# Recognition around a tyrosine: a minibinder for a Kribbella inhibitor I9 domain protein

A tyrosine on a β-strand gave this site an aromatic ring for packing and a hydroxyl for hydrogen bonding, amid nonpolar loop residues and several arginines. It belonged to the target, an inhibitor I9 domain-containing protein from Kribbella. All structures here were computed, and every effect on binding came from calculation rather than experiment.

Target sequence: MGWIRCGLFAAGLLIVASCTTGTGSSPSAPPSAVPDVRVIVTLAGDFRPEGELGDQARRAQRTAIRAAQDAVLAELPAAGVQVNRRYDAVPQLALSVDATALDLLRRSPRVAAVQEDTAQSQSG

Starting binder, 65 residues: SIARRVRRVRRRRGLYSVSIYEESDDVYILYDRRRGRRQRFYADALEELEDEEDIYRFIRWTLGL

Computed backbone of the complex, before any changes:
């Protein structure tokens, strides 16, 4: 009778044995908690290159881009997101995000695409 | 100048078929001769962009690359 359940065996997380548990050495440290995945988010919407627009439509589109950026950012938990760049004339955001925020972006109907930004360095 | 910054990004990112011309009044044209695509843009779209990566993304978005 002795399996108390292996349910407990849920501990199949023995990988716990991965054992980080601090046998004084546990350097198999968990990943960093800061938002470290850099992404370029392309916003959903009918956005066109500005040269295809008259002056009034161009200004309206920039306003719509900012509103769309604000709407996407409002869906994300602030703690898991850092805004690296907002663009005025293109419907994109450069963000650093954690895994939770990345999943939310990939599922959001306000987001047309998420591309991981593999820039070698932030030159500059 | 905006044209110089765009040409530097063109050279460094290998966009050899792309040219930039000043049309007038803070208006520029990007032209991709390989695809025959021409697109106008306005100087203020780039005024706040200092990083070459930002300019590179702008060029690609504008020309549909």
């Amino acid at each position: 009778m002795g399996w108390i359940r292996c349910g407990l065996f849920a501990a199949g997380l023995l990988i716990v044995a991965s054992c980080t548990t601090g046998t004084g050495s546990s350097p198999s440290a968990p990943p960093s908690a800061v938002p470290d995945v850099r992404v370029i988010v392309t916003l959903a919407g009918d956005f066109r290159p500005e040269g295809e627009l008259g002056d009034q439509a161009r200004r309206a589109q920039r306003t719509a881009i900012r509103a769309a950026q604000d709407a996407v950012l409002a869906e994300l938990p602030a703690a898991g997101v850092q805004v690296n760049r907002r663009y005025d004339a293109v419907p994109q955001l450069a963000l650093s995000v954690d895994a939770t925020a990345l999943d939310l972006l990939r599922r959001s109907p306000r987001v047309a695409a998420v591309q991981e930004d593999t820039a070698q360095s932030q030159s500059g | 100048s905006i044209a110089r910054r765009v040409r530097r990004v063109r050279r460094r990112r290998g966009l050899y078929s792309v040219s930039i011309y000043e049309e007038s009044d803070d208006v520029y044209i990007l032209y991709d001769r390989r695809r025959g695509r021409r697109q106008r843009f306005y100087a203020d779209a780039l005024e706040e962009l200092e990083d070459e990566e930002d300019i590179y993304r702008f060029i690609r978005w504008t020309l549909g690359l």

In the starting model, that tyrosine, target Tyr87, met the binder's third helix and the loop before it. The same helix covered target Val90 and Pro91, the binder's third strand ran beside target Gly51, and its second helix reached target Arg62. Each variant was made from the incumbent, the best design so far. Residues below are the binder's unless assigned to the target.

## 1. Arg10→Met + Trp61→Phe

Predicted affinity increased, and this variant became the incumbent. In the third helix, the smaller ring of Phe61 kept tryptophan's packing against target Arg48, Val90 and Pro91, exchanging target Phe47 for Pro49. Position 10, in the first helix, made no lasting contact before or after. Phe61 was thus the likelier contributor, although neither substitution was tested alone.

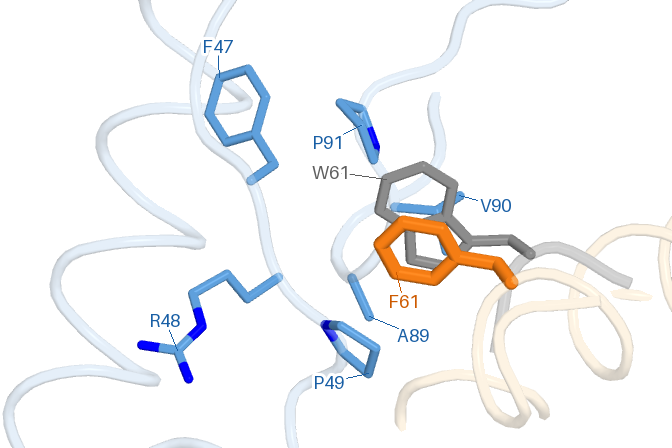
Trp61→Phe, with the old side chain gray, the new one orange, and target residues including Arg48, Pro49, Val90 and Pro91 blue. Throughout, dashed lines are the polar contacts of just the one model drawn; the text goes by what most predictions agree on, which may be fewer bonds.

## 2. Arg13→Tyr + Gln39→Leu

This variant ranked far worse and could not be placed reliably on the target. Gln39, on the third strand, had rested against target Gly51, while Arg13, in the first helix, had no consistent partner. Leucine may have suited the loop's polar backbone poorly.

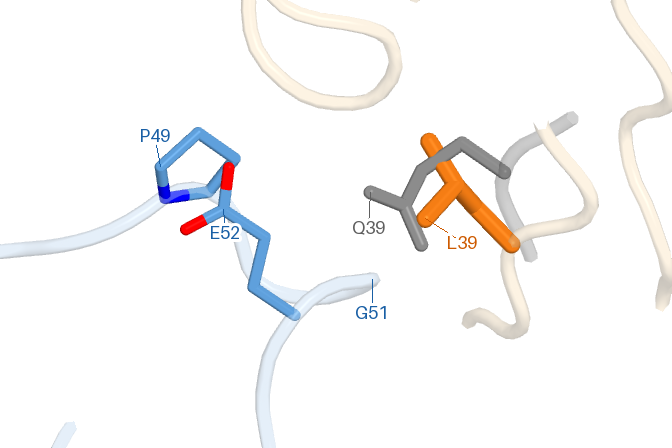
Gln39→Leu beside target Pro49, Gly51 and Glu52.

## 3. Arg40→Pro + Thr62→Ile

The pair was expected to hurt greatly, and no dependable complex emerged. Arg40, on the third strand, had formed a backbone hydrogen bond with target Gly51; Thr62, in the third helix, had only grazed target Pro49. Proline lacks an amide hydrogen and fits strands poorly, though its effect was not separated from isoleucine's.

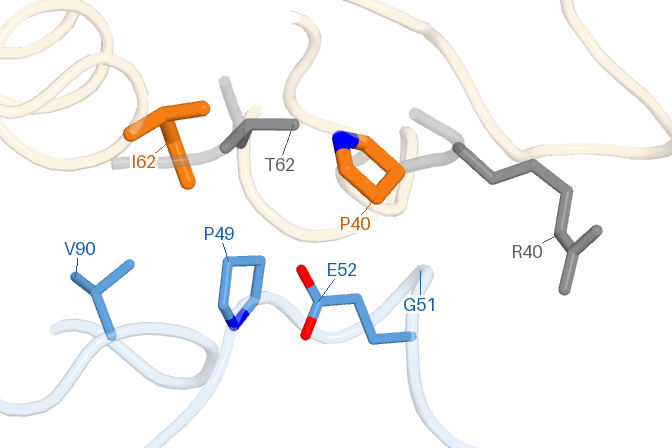
Arg40→Pro + Thr62→Ile with target Pro49, Gly51, Glu52 and Val90.

## 4. Tyr42→Trp + Arg57→Asn

The modelled interaction got weaker. On the third strand, Trp42 preserved tyrosine's packing against target Glu50 and Arg58 and added target Gly51. In the third helix, Arg57 had lain against target Ile40, which the shorter asparagine merely brushed, and Glu53 now approached the like-charged target Asp117. Lost reach and repulsion plausibly outweighed the added ring contact.

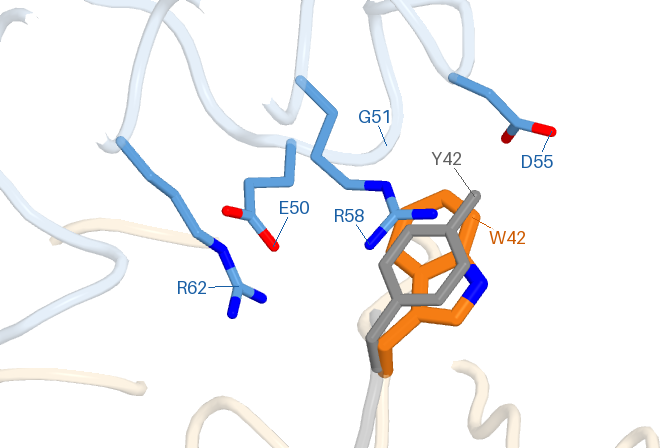
Tyr42→Trp among target Glu50, Gly51 and Arg58.

## 5. Tyr42→Phe + Asp44→Glu

Predicted affinity decreased. Phe42 still lay against target Glu50 and Arg58, and Glu44, in the second helix, kept the salt bridge to target Arg62. The unchanged contacts did not explain the loss; the missing hydroxyl or the longer, more flexible acid may have mattered.

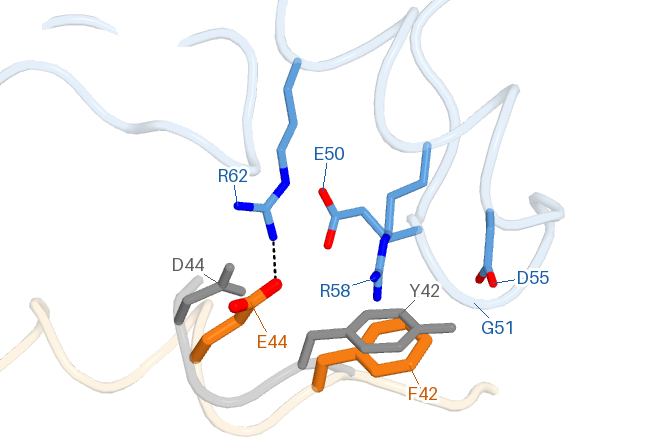
Tyr42→Phe + Asp44→Glu with target Glu50, Arg58 and Arg62.

## 6. Asp44→Leu + Arg60→Asn

These substitutions ranked far worse, leaving the binding geometry uncertain. Leucine could not reproduce the salt bridge from Asp44 to target Arg62, a likely cost. Arg60 had no stable target contact, but asparagine may have destabilized the third helix.

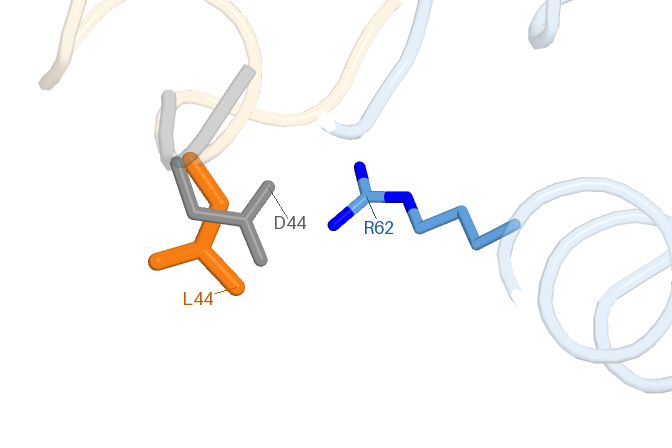
Asp44→Leu near target Arg62, with the variant superimposed on the earlier design's pose.

## 7. Asp54→Asn + Arg57→Lys

Predicted affinity fell steeply, and no trustworthy arrangement was found. Asp54, in the third helix, had formed a salt bridge with target Arg85 while packing against and hydrogen-bonding to target Tyr87. Asparagine removed the charge, and lysine may have fitted target Ile40 less well than arginine; either could have been responsible.

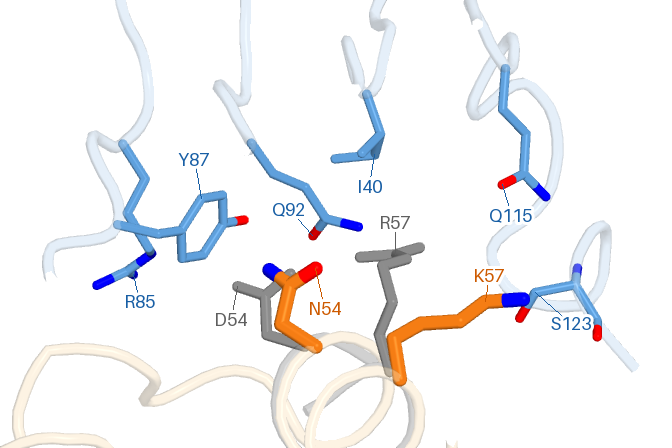
Asp54→Asn + Arg57→Lys near target Ile40, Arg85 and Tyr87, with the variant overlaid on the earlier design's pose.

## 8. Tyr42→Glu + Arg57→Asn

The variant ranked far below the incumbent and had no convincing placement. An acid replaced the ring that had lain against target Glu50 and Arg58, perhaps repelling the former. Since variant 4 also carried Asn57 and suffered less, the comparison favored an aromatic residue over glutamate at position 42.

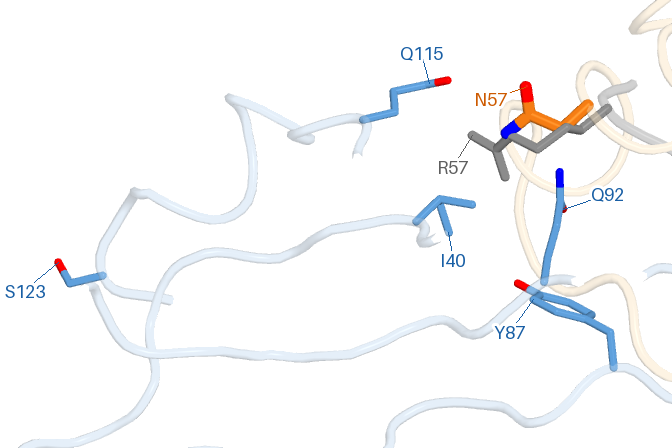
Arg57→Asn with target Ile40, Tyr87 and Gln92.

## 9. Gln39→Ile + Tyr42→Phe

A large decrease in predicted affinity followed, and the binder's position was unresolved. Gln39 had touched target Gly51, and Tyr42 target Glu50 and Arg58. Phe42 had preserved its packing in variant 5, so suspicion fell on Ile39, an aliphatic replacement like the leucine of variant 2.

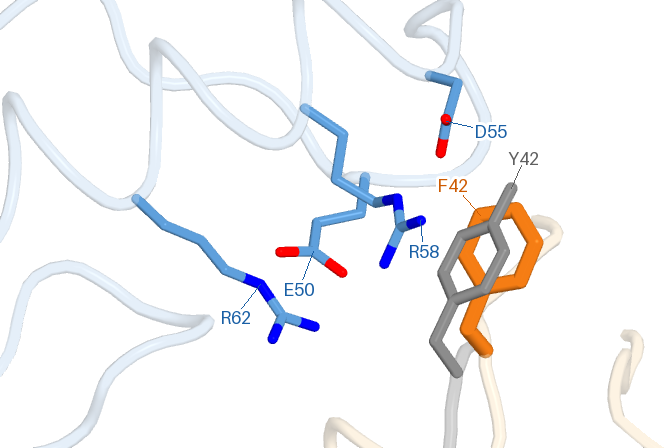
Tyr42→Phe beside target Glu50, Asp55 and Arg58.

## 10. Arg40→Pro + Phe61→Trp

This combination weakened the modelled interaction. Pro40 still touched target Gly51 but lost the backbone hydrogen bond, a plausible penalty. Trp61 retained phenylalanine's contacts and added target Phe47, yet that broader coverage brought no net gain. Unlike variant 3, this one showed that proline could coexist with a defined complex.

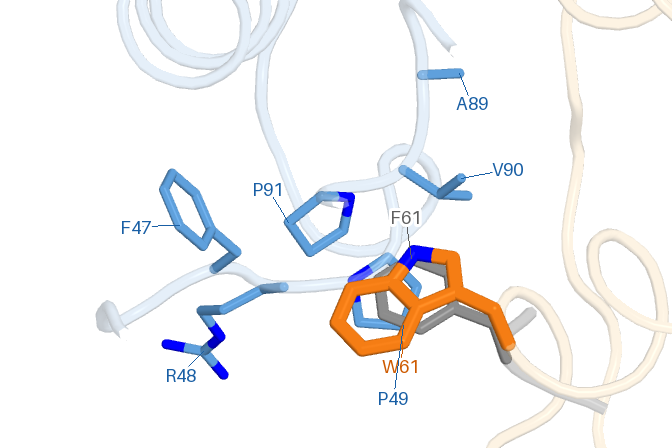
Phe61→Trp among target Phe47, Arg48, Pro49, Val90 and Pro91.

## 11. Arg40→Ile + Phe61→Trp

The ranking was far worse, with no credible bound structure. Only position 40 differed from variant 10, so isoleucine was tolerated even less than proline. Isoleucine can in principle keep a backbone bond to target Gly51, so that contact alone did not explain the preference for arginine.

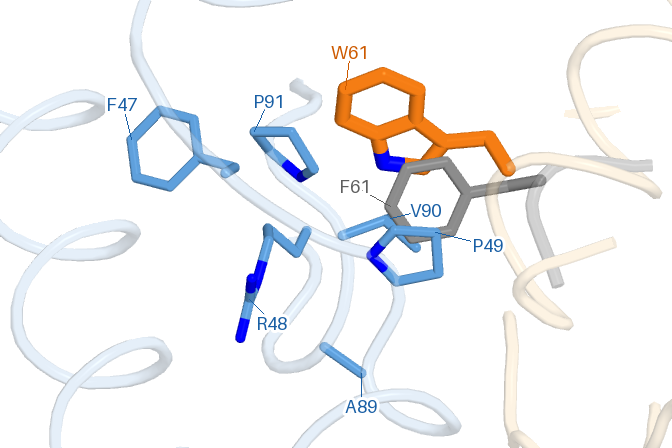
Phe61→Trp with target Phe47, Pro49, Ala89 and Val90.

## 12. Arg57→Met + Phe61→Leu

Predicted affinity declined, and the binder shifted. Leu61 left the patch around target Val90 and Pro91 for target Ile40, Tyr87 and Gln92, while Met57 lay against target Ile40 and Tyr87. The hydrogen bonds from Arg40 to target Gly51 and from Asp54 to target Tyr87 disappeared. A ring at position 61 may have helped hold the binder in register.

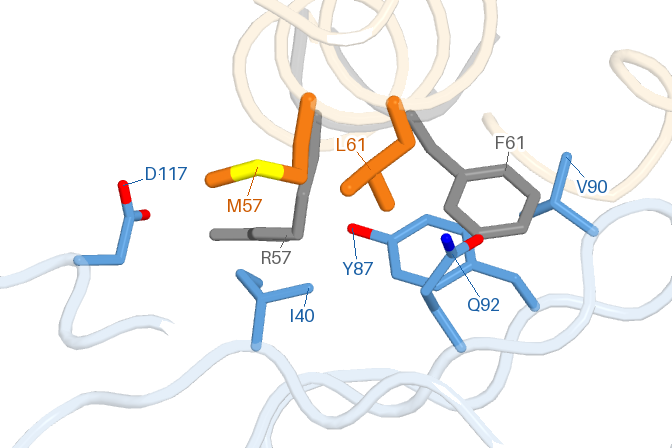
Arg57→Met + Phe61→Leu near target Ile40, Tyr87 and Gln92, with the old binder superimposed on the new pose.

## 13. Ala45→Ser + Arg57→Lys

Together these were expected to hurt severely, and no reliable orientation remained. Ala45, in the second helix, had lightly touched target Glu50, Arg62 and Ala89, where a hydroxyl might have been awkward. Lysine again replaced the arginine lying against target Ile40, as in variant 7, but neither variant isolated it.

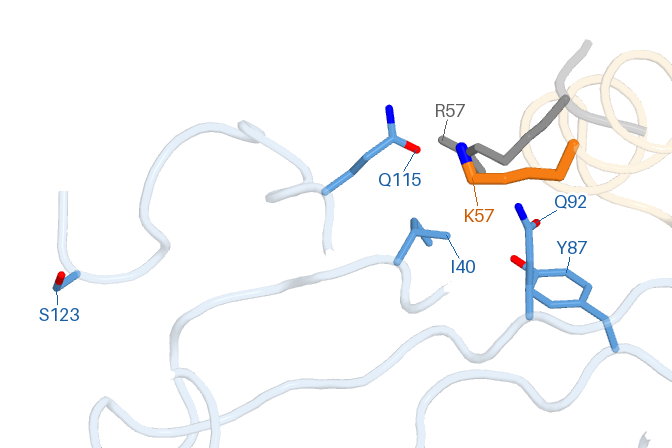
Arg57→Lys beside target Ile40, Tyr87 and Gln115.

## 14. Phe41→Val + Arg57→Glu

The modelled interaction became much stronger, making this the new incumbent. Glu57 kept the packing against target Ile40 and added target Gln115; position 41, on the third strand, had no persistent contact in either form. Elsewhere, Glu48 gained packing against target Tyr87 and a hydrogen bond to the backbone of target Ala89. Binder Glu50 settled against target Arg85, which lost its salt bridge to Asp54. The benefit may have come from this wider adjustment, and could not be assigned to either substitution alone.

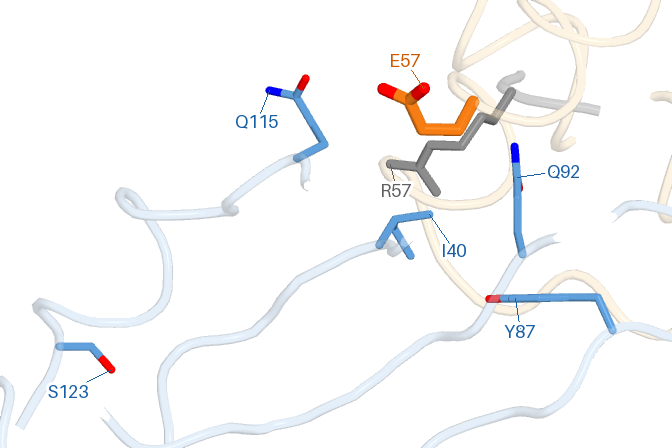
Arg57→Glu beside target Ile40, Tyr87 and Gln115.

## 15. Ala45→Glu + Glu50→Leu

Predicted affinity dropped sharply. Glu45 pressed against target Ala89 and Glu50, bringing two negative charges together where alanine had hardly made contact. In the binder's loop, Leu50 kept the packing against target Arg85 but gave up glutamate's salt bridge. Also lost were the hydrogen bonds from Gln39 to target Glu52 and Arg40 to target Gly51, and the salt bridge from Asp51 to target Arg38, suggesting that the disturbance had spread.

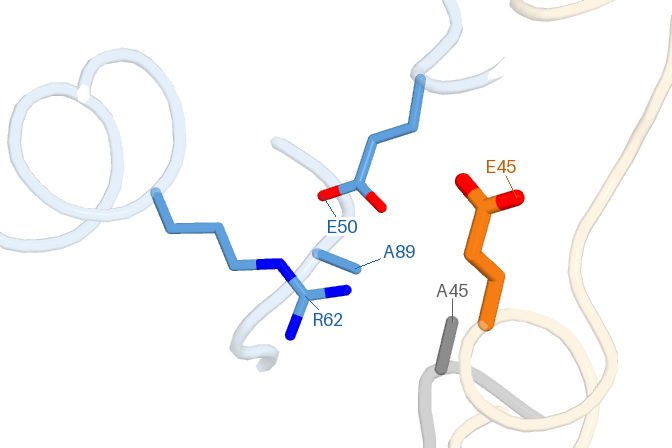
Ala45→Glu among target Glu50, Arg62 and Ala89.

## 16. Glu48→Arg + Glu53→Met

This variant ranked worse. Both substitutions removed like-charge pairings: binder Arg48, in the second helix, formed a salt bridge with target Asp88, and Met53 packed against target Ile40, Gln115 and Asp117. Asp51 and Asp54 also gained bridges to target Arg85. However, Glu48's packing against target Tyr87 and its hydrogen bonds, including those to the backbone of target Asp88 and Ala89, were gone. These may have been worth more than the improved charge pairing.

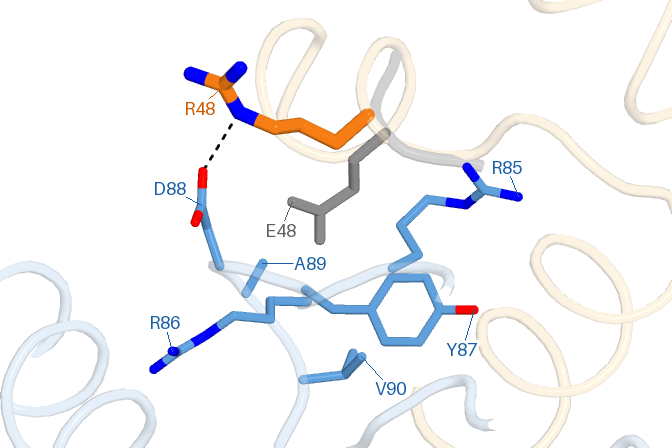
Glu48→Arg with target Arg85, Tyr87, Asp88 and Ala89.

## The resulting design and the site's preferences

Variant 14 was the best overall and ranked far better than the start, carrying Arg10→Met + Phe41→Val + Arg57→Glu + Trp61→Phe.

Final binder: SIARRVRRVMRRRGLYSVSIYEESDDVYILYDRRRGRRQRVYADALEELEDEEDIYEFIRFTLGL

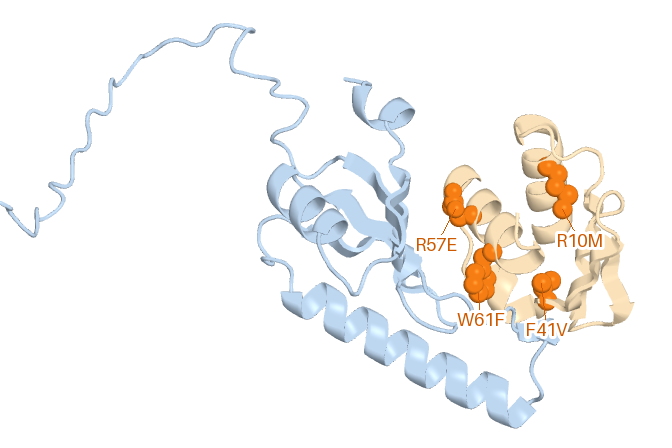
The final complex, with the target pale blue, the binder pale orange and side chains differing from the start as orange spheres.

The predictions favored aromatic packing supported by well-placed acids. Phe58 and Phe61 covered target Val90, with Phe61 extending to the nearby prolines, and Tyr42 lay against target Glu50 and Arg58. Target Tyr87 was held by Leu49, Asp54 and Glu48, the last also bonding to the adjoining target backbone. Acids at binder positions 44, 50 and 51 paired with target Arg62, Arg85 and Arg38, respectively. Glu57, introduced alongside Val41, reached target Ile40 and Gln115, while polar Gln39 and the backbone of Arg40 secured target Glu52 and Gly51.

With the caution that substitutions came in pairs, the predictions disfavored aliphatic residues at 39, proline or isoleucine at 40, replacing Tyr42, enlarging Ala45, lysine or asparagine at 57, and leucine at 61. They also favored keeping the acids at 44, 48, 50 and 54, even where, as with Glu48, a like charge lay nearby.